User: The target is an outer membrane protein beta-barrel domain-containing protein from Oceanithermus.

Target: MRKVLAVAALMMVLSFASAKSYMGVFSGYPEAIGVQYTMDSGMRFSIGLPVFGGFGVAGSADMIMGSGPLGVEGFDLNYYYGAGVSAFFVNYTFYGSAFGVNGHGLLGVEWMIPDTNFGVFSEAQIGAEYDSYFAFGPFFGGRFGVNFR

Starting minibinder: SIIIKILRIHFTFQFLHKYFQVYVRYNFKIGIIKLKKEEDDDDDEEEEEEIKKVEKNALQQFRQTKIDYYIYINALSLLDEIIDN

This is the structural model for those sequences.
């Protein structure tokens, strides 16, 4: 029984790994540099660094709700849109700690490079943020990077 | 190296975006403070103290953005030197 459960668990992990999910790397705000994982379902999870000169972590959970072609001949260009949440925590040596959370909508464009597995993307995010410095207010974010499909 | 030049331009815009975000957040918070003080007919000294706290937070965020930019630019310069050698 235990060996059957282990094989079943491994097969589920391998099935998940063989789904049409993909990884990407990016730079932006609030993740100054990060990695993202996009599942076939449209769920996207991200983790990265919010600063270079301190300790910190930032992360996001997004849902890609729709996509389609931009219709530019000779180029595989697609738009996409969705919504999500992000959070960050930083510890500065001389400035103490800070944190923030935001909810946002997102809109992006991805160019699939011909004859490669690479898609170059640019994304804008707009929403609202609560942070320890300014409390509630508007959020503007985004990311630019490469997906490896 | 053209890749290093592209990265320098891109991250320059990213750090300008972060300055813009801090500026917008600062002005939004100041606006909220002023709207509350007009409604409550509060002491002007209390309002000034709250505004000074928000300004201090904004200056701290601007300084951190500058530090991050200098770290990145120095890292790009080192990478460029390694590639050229």
């Amino acid at each position: 029984m235990r060996k059957v459960l282990a094989v079943a668990a491994l097969m589920m992990v391998l099935s998940f790994a063989s789904a049409k999910s993909y990884m990407g790397v990016f730079s932006g705000y609030p993740e100054a540099i990060g990695v993202q994982y996009t599942m076939d379902s449209g769920m996207r999870f991200s983790i990265g660094l919010p600063v270079f000169g301190g300790f910190g972590v930032a992360g996001s959970a997004d849902m890609i709700m729709g996509s389609g072609p931009l219709g530019v001949e000779g180029f595989d260009l697609n738009y996409y849109y969705g919504a999500g949440v992000s959070a960050f925590f930083v510890n500065y040596t001389f400035y103490g700690s800070a944190f923030g959370v935001n909810g946002h909508g997102l809109l992006g464009v991805e160019w699939m490079i011909p004859d490669t597995n690479f898609g170059v993307f640019s994304e804008a995010q707009i929403g609202a943020e609560y942070d320890s410095y300014f409390a509630f207010g508007p959020f503007f974010g985004g990311r630019f990077g490469v997906n490896f499909r | 190296s053209i890749i290093i030049k592209i990265l320098r331009i891109h991250f320059t815009f990213q750090f300008l975006h972060k300055y813009f975000q801090v500026y917008v957040r600062y002005n939004f918070k100041i606006g909220i403070i002023k709207l509350k003080k007009e409604e409550d007919d509060d002491d002007d000294e209390e309002e000034e103290e709250e505004i000074k706290k928000v300004e201090k937070n904004a200056l701290q965020q601007f300084r951190q953005t500058k530090i991050d930019y200098y770290i990145y630019i120095n890292a790009l310069s080192l990478l460029d030197e390694i590639i050229d050698n």

Expert: All structures and binding effects here are computed predictions, not measurements.

User: Binder N57, R63 and I71 touch target Y133, Y95 and F52, respectively. Estimate how N to K at position 57, R to Q at 63 and I to N at 71 affect binding.

Expert: They likely maintain it, and the starting design remains the baseline. K57 loses a hydrogen bond, Q63 gains one to target Y95, and N71 loses contact, so the effects may cancel.

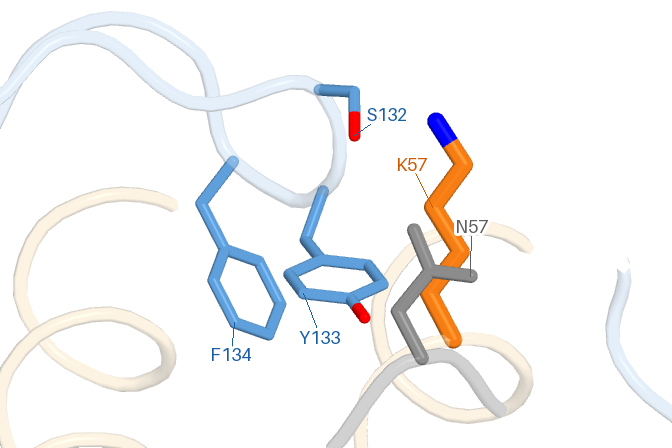
N to K at position 57 near target Y133 and F134, with the old side chain gray, the new orange and the target blue. In every panel, a dashed line is a polar contact in that particular model; the text follows the consensus of the predictions, so the two can differ.

User: Binder F11 touches target S27, R25 salt-bridges target D131, and D68 hydrogen-bonds to the target's F52 and G53 backbone. F to Y at position 11, R to H at 25, D to E at 68: good idea or bad?

Expert: Bad; predicted binding drops. Y11 disengages, H25 trades the salt bridge for a hydrogen bond, and E68 moves to target Y92. No single cause stands out.

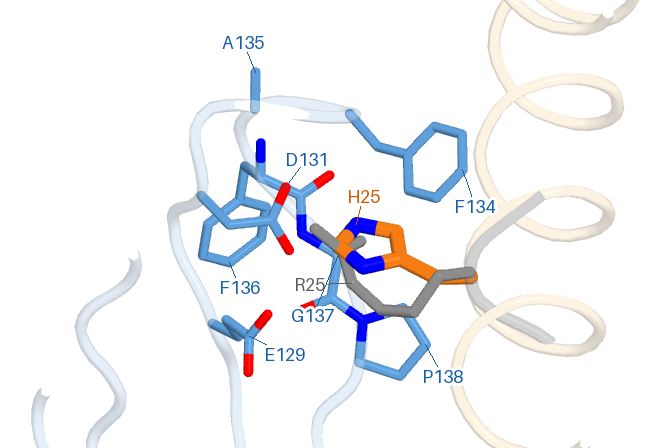
R to H at position 25 near target D131 and F134.

User: Binder F11 touches target S27, F20 grazes target F140, and A58 meets target F134. With F to R at position 11, F to M at 20 and A to I at 58, do we lose affinity?

Expert: Yes, predicted affinity falls sharply, leaving no reliable pose. Isoleucine may be too bulky against target F134.

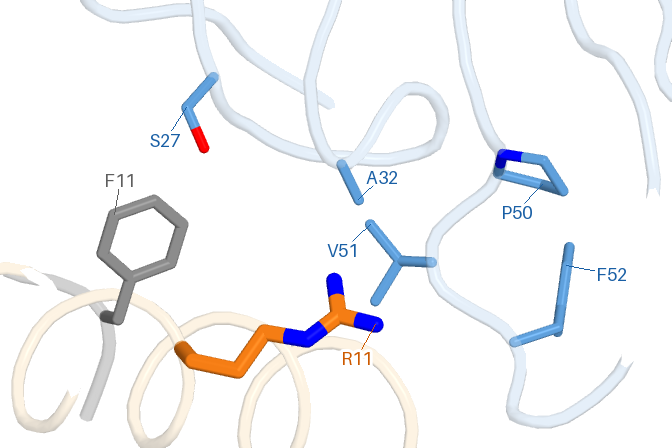
F to R at position 11 near target S27 and A32.

User: Binder Q21 hydrogen-bonds to the target's P138 and F140 backbone, while D68 and Y72 touch target F52. Do Q to T at position 21, D to L at 68 and Y to F at 72 strengthen binding over the baseline?

Expert: No, modelled binding weakens. T21 and L68 lose their backbone bonds, and F72 loses contact. Threonine is probably too short, and leucine's side chain cannot hydrogen-bond.

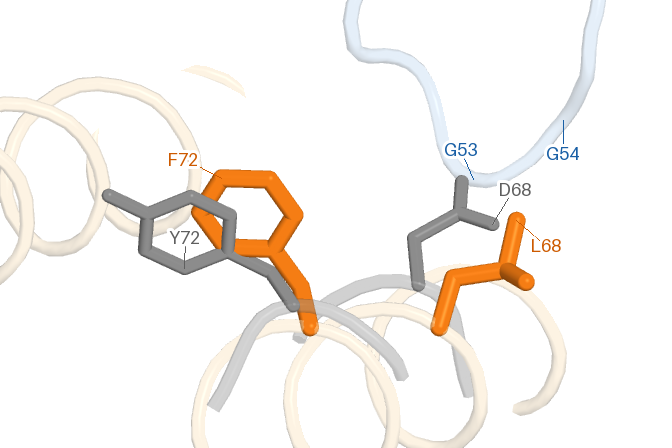
D to L at position 68 and Y to F at 72, overlaid near target G53 and G54.

User: Binder R25 and F28 rest on target G137 and P138, and Q60 on target Y95. Can you tell me whether R to Y at position 25, F to Q at 28 and Q to Y at 60 improve or worsen binding?

Expert: They greatly worsen predicted binding. No dependable pose emerges, perhaps because packing over that target strand is disrupted.

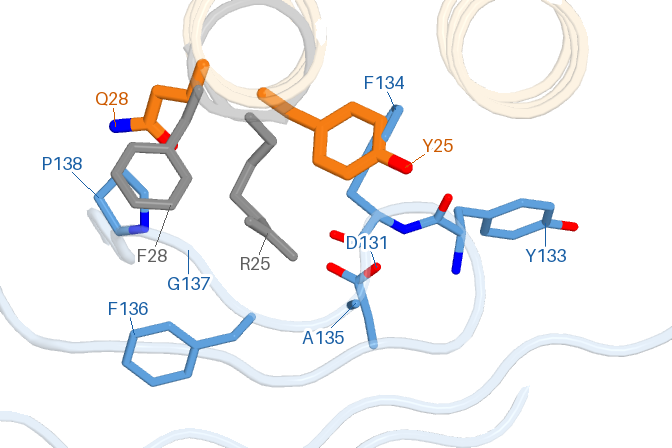
R to Y at position 25 and F to Q at 28, overlaid near target D131 and P138.

User: Binder K18 and Q21 touch target Y29, and R25 pairs with target D131. Estimate the effect of K to L at position 18, Q to Y at 21 and R to E at 25.

Expert: They likely impair binding severely, and the pose is uncertain. Glutamate may repel target D131, and tyrosine probably cannot reproduce glutamine's backbone bonds.

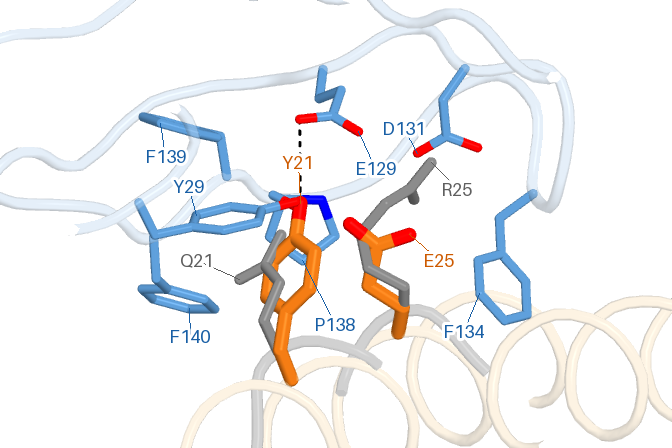
R to E at position 25 and Q to Y at 21 near target Y29 and D131.

User: Binder V24 grazes target P138 and F140, N57 hydrogen-bonds to target Y133, and I71 touches target F52. V to S at position 24, N to D at 57, I to V at 71: good or bad?

Expert: Bad; expected binding drops. S24 meets target F140 and V71 keeps its contact. D57 loses the hydrogen bond, but lysine does too without penalty, so negative charge may matter more.

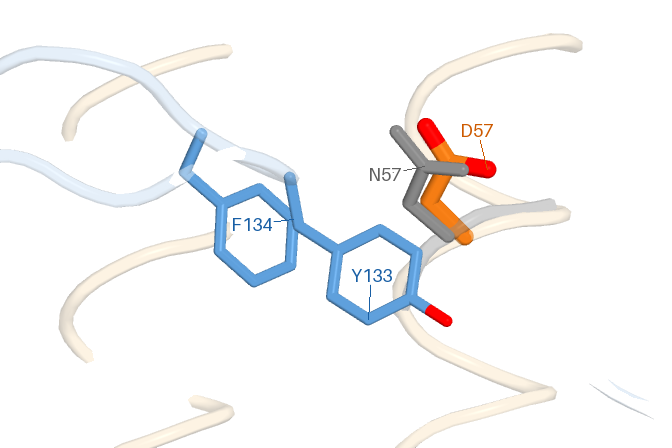
N to D at position 57 near target Y133 and F134.

User: Binder Q14, A58 and R63 touch target G28, F134 and Y95, respectively. Do Q to A at position 14, A to I at 58 and R to M at 63 cost affinity?

Expert: Yes, predicted affinity plunges, with no trustworthy pose. This second collapse with I58 suggests crowding, though neither design isolates it.

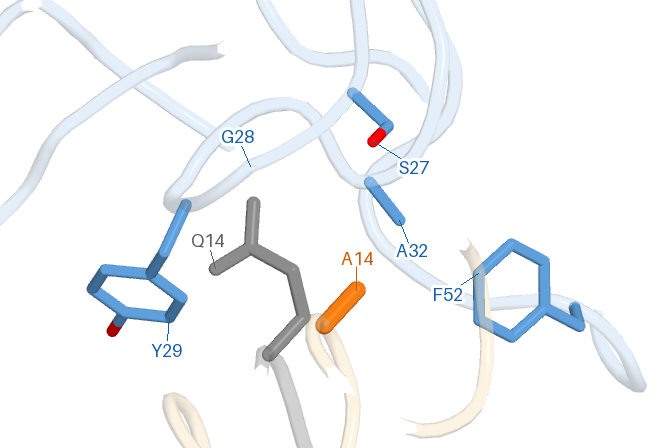
Q to A at position 14 near target G28 and Y29.

User: Binder Y26 touches target F134, while D68 and Y72 meet target F52. Do Y to N at position 26, D to G at 68 and Y to F at 72 bring stronger binding?

Expert: No, computed binding weakens. N26 and F72 keep their partners, but G68 loses the backbone bonds and may loosen its helix.

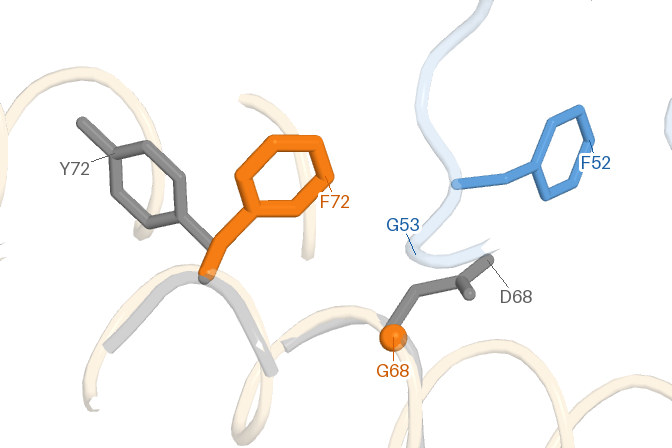
D to G at position 68 and Y to F at 72, overlaid near target F52 and G53.

User: Binder F15, Y26 and R63 touch target F52, F134 and Y95, respectively. Do F to Y at position 15, Y to F at 26 and R to Q at 63 improve or worsen binding?

Expert: They worsen it, by prediction. F26 stays on target F134, while Y15 and Q63 only brush their partners, so looser packing may contribute.

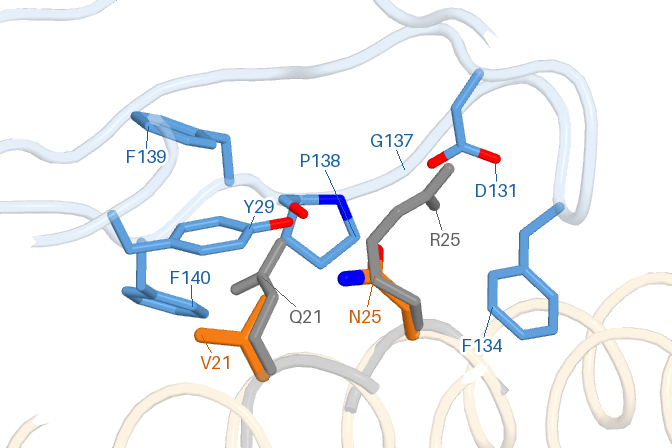
R to N at position 25 and Q to V at 21, overlaid near target Y29 and D131.

User: Binder H17 touches target Y29, F140 and G141, K29 grazes target F134, and Q61 meets target Y133. Estimate the effect of H to A at position 17, K to V at 29 and Q to Y at 61.

Expert: Two designs belong before that one, starting with Q to V at position 21, R to N at 25 and F to W at 28, where all three original residues contact target P138. Predicted binding worsens greatly, with no reliable pose, perhaps because valine cannot make glutamine's hydrogen bonds. Then comes the Y15, F26 and Q63 design, which likely impairs binding against the same baseline.

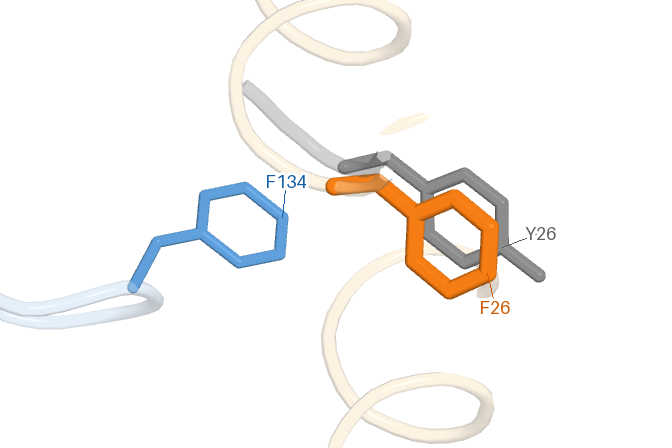
Y to F at position 26 near target F134.

User: And the mutations at positions 17, 29 and 61: good idea or bad?

Expert: Bad; predicted binding drops. V29 packs against target F134 and Y61 hydrogen-bonds to target Y29, but A17 loses contact. Removing its ring probably outweighs those gains.

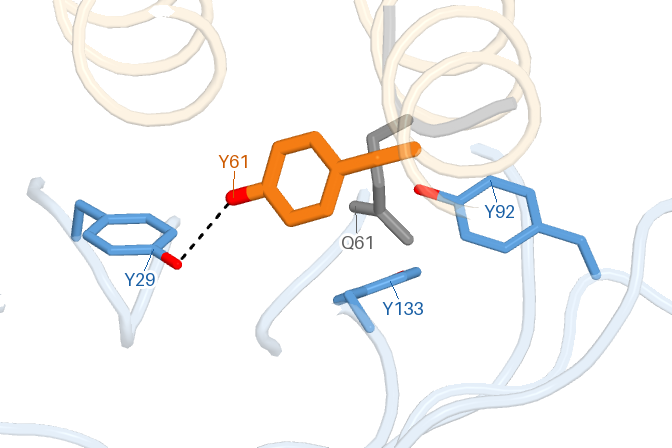
Q to Y at position 61 near target Y29 and Y133.

User: Binder K18, R25 and Q60 contact target Y29, D131 and Y95, respectively. With K to E at position 18, R to D at 25 and Q to S at 60, do we lose affinity?

Expert: Yes, modelled affinity falls steeply, and the pose is unresolved. Aspartate may be repelled by target E129 and D131.

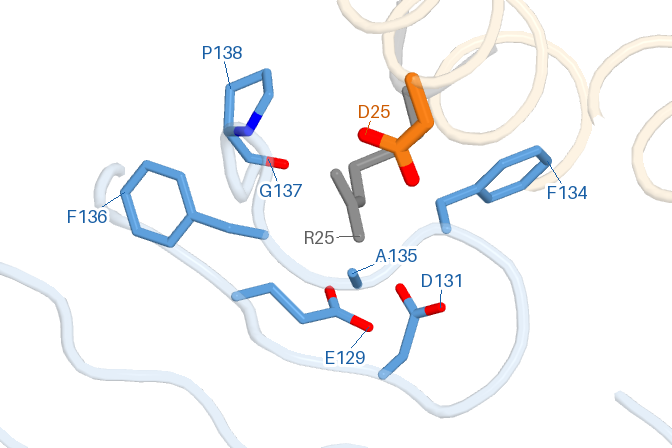
R to D at position 25 near target E129 and D131.

User: Binder V24 grazes target F140, F28 covers target G137 and P138, and I67 brushes target G53. Do V to M at position 24, F to W at 28 and I to H at 67 strengthen binding?

Expert: No, predicted binding weakens. M24 packs against target F140, W28 keeps its partners, and H67 reaches target Y95. Binder I71 leaves target F52, but the contacts offer no clear explanation.

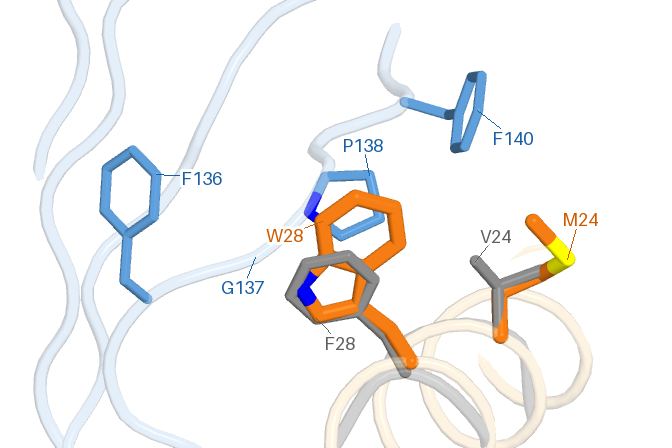
F to W at position 28 and V to M at 24 near target P138 and F140.

User: Binder N57, Q60 and Y72 touch target Y133, Y95 and F52, respectively. Do N to G at position 57, Q to Y at 60 and Y to N at 72 improve or worsen binding?

Expert: They worsen computed binding. Y60 and N72 keep their partners, while G57 nearly loses contact and may destabilize its helix.

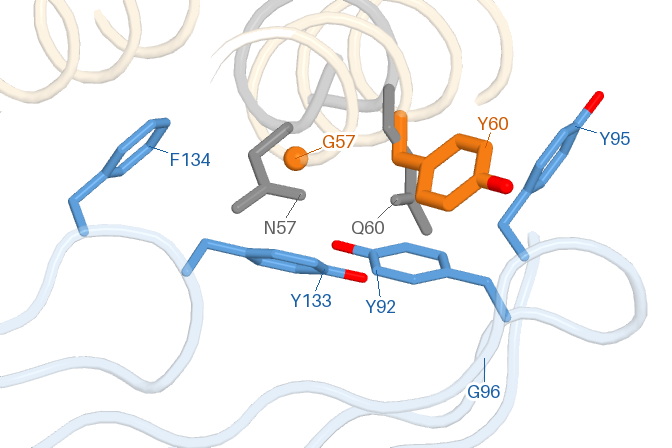
Q to Y at position 60 and N to G at 57 near target Y95 and Y133.

User: Binder Q14 touches target G28, V54 target F134, and D68 the target's V51 to G53 loop. Estimate the effect of Q to L at position 14, V to A at 54 and D to E at 68.

Expert: They likely improve binding, and this design becomes the baseline. L14 stays on target G28, A54 loosens, and E68 keeps only target V51. Leucine may suit the exposed surface over glycine, though no design isolates it.

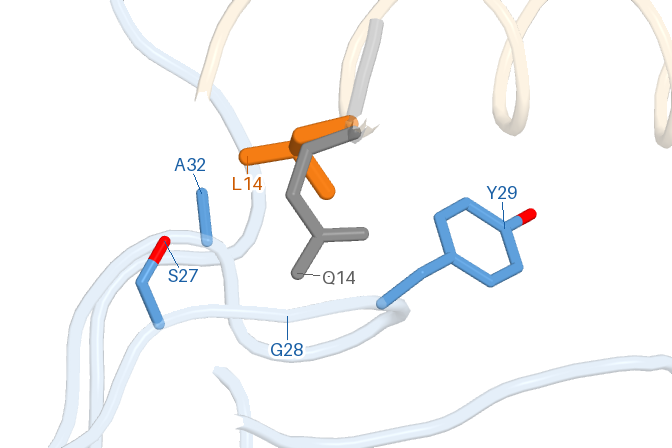
Q to L at position 14 near target G28 and Y29.

User: Binder F11 now grazes target S27, Q21 bonds to the target's P138 and F140 backbone, and Q60 to that of target Y95. F to T at position 11, Q to F at 21, Q to R at 60: good or bad?

Expert: Bad; expected binding drops. F21 packs against target Y29, F139 and F140, while T11 and R60 make little contact. Added packing apparently cannot replace the backbone bonds.

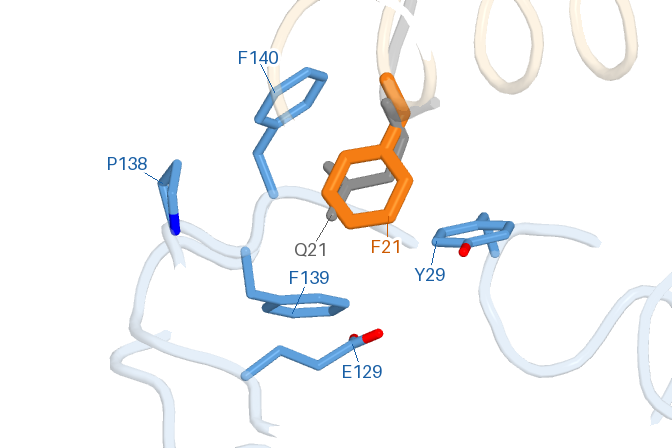
Q to F at position 21 near target Y29 and F140.

User: Binder H10 touches target S27 and F144, F15 grazes target F52, and H17 meets target Y29 and F140. Do H to W at position 10, F to I at 15 and H to F at 17 cost affinity?

Expert: No, predicted affinity holds, and the baseline stays. I15 disengages, but W10 and F17 keep their packing partners. F17 loses a backbone bond, suggesting the ring matters more.

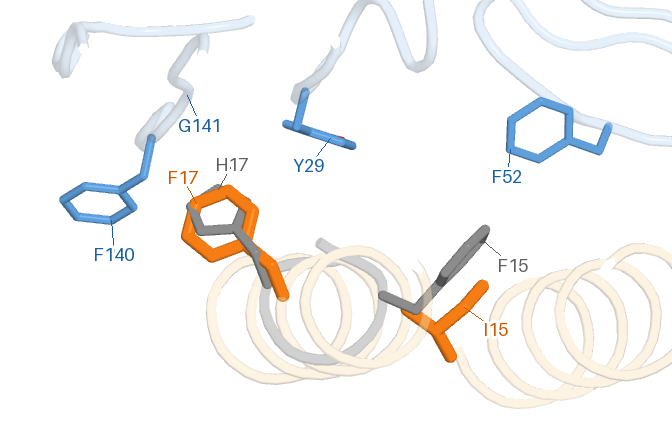
H to F at position 17 and F to I at 15 near target F52 and F140.

User: Binder K18 touches target Y29, R25 salt-bridges target D131, and Q61 hydrogen-bonds to target Y133. Do K to A at position 18, R to N at 25 and Q to M at 61 strengthen binding?

Expert: Yes, stronger binding is predicted, and these mutations are kept. A18 meets target Y29 and V51, M61 spans target F52 and Y133, and N25 retains only target F134. Closer nonpolar packing may outweigh the lost salt bridge.

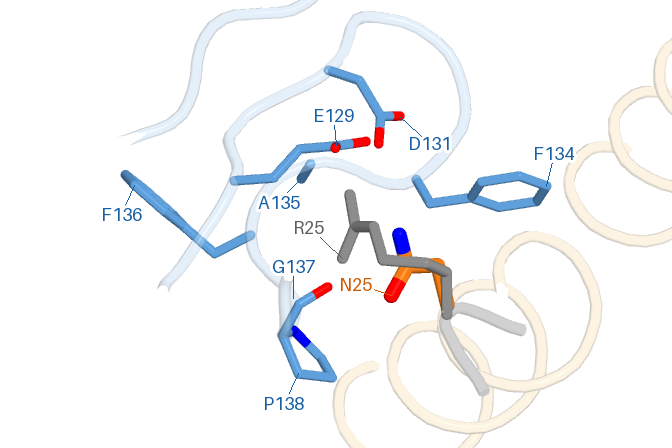
R to N at position 25 near target D131 and F134.

User: Which design is best overall?

Expert: This last one, predicted to bind far better than the start, with a confidently modelled interface: SIIIKILRIHFTFLFLHAYFQVYVNYNFKIGIIKLKKEEDDDDDEEEEEEIKKAEKNALQMFRQTKIEYYIYINALSLLDEIIDN

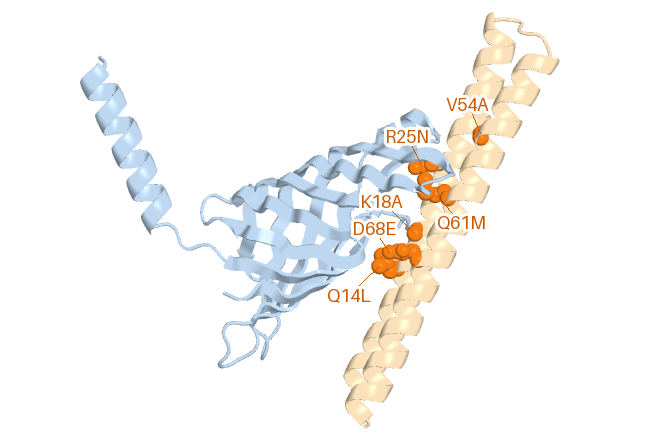
The final complex, with the target pale blue, the binder pale orange and mutated side chains as orange spheres.

User: What does this target want from a binder?

Expert: Since mutations come in groups, individual roles are inferred. On the binder's first helix, the predictions favor a ring at 17 against target Y29 and F140, glutamine at 21 bonding to the target backbone, Y26 on target F134, and F28 over target G137 and P138. Nonpolar L14 and A18 accompany the gains. On the second helix, they favor small A58 against target F134 and flexible, nonpolar M61 between target F52 and Y133.

The salt bridge from binder position 25 appears dispensable in the final setting. The predictions disfavor acidic residues there, bulk at 58, glycine at 57 or 68, and replacing Q21.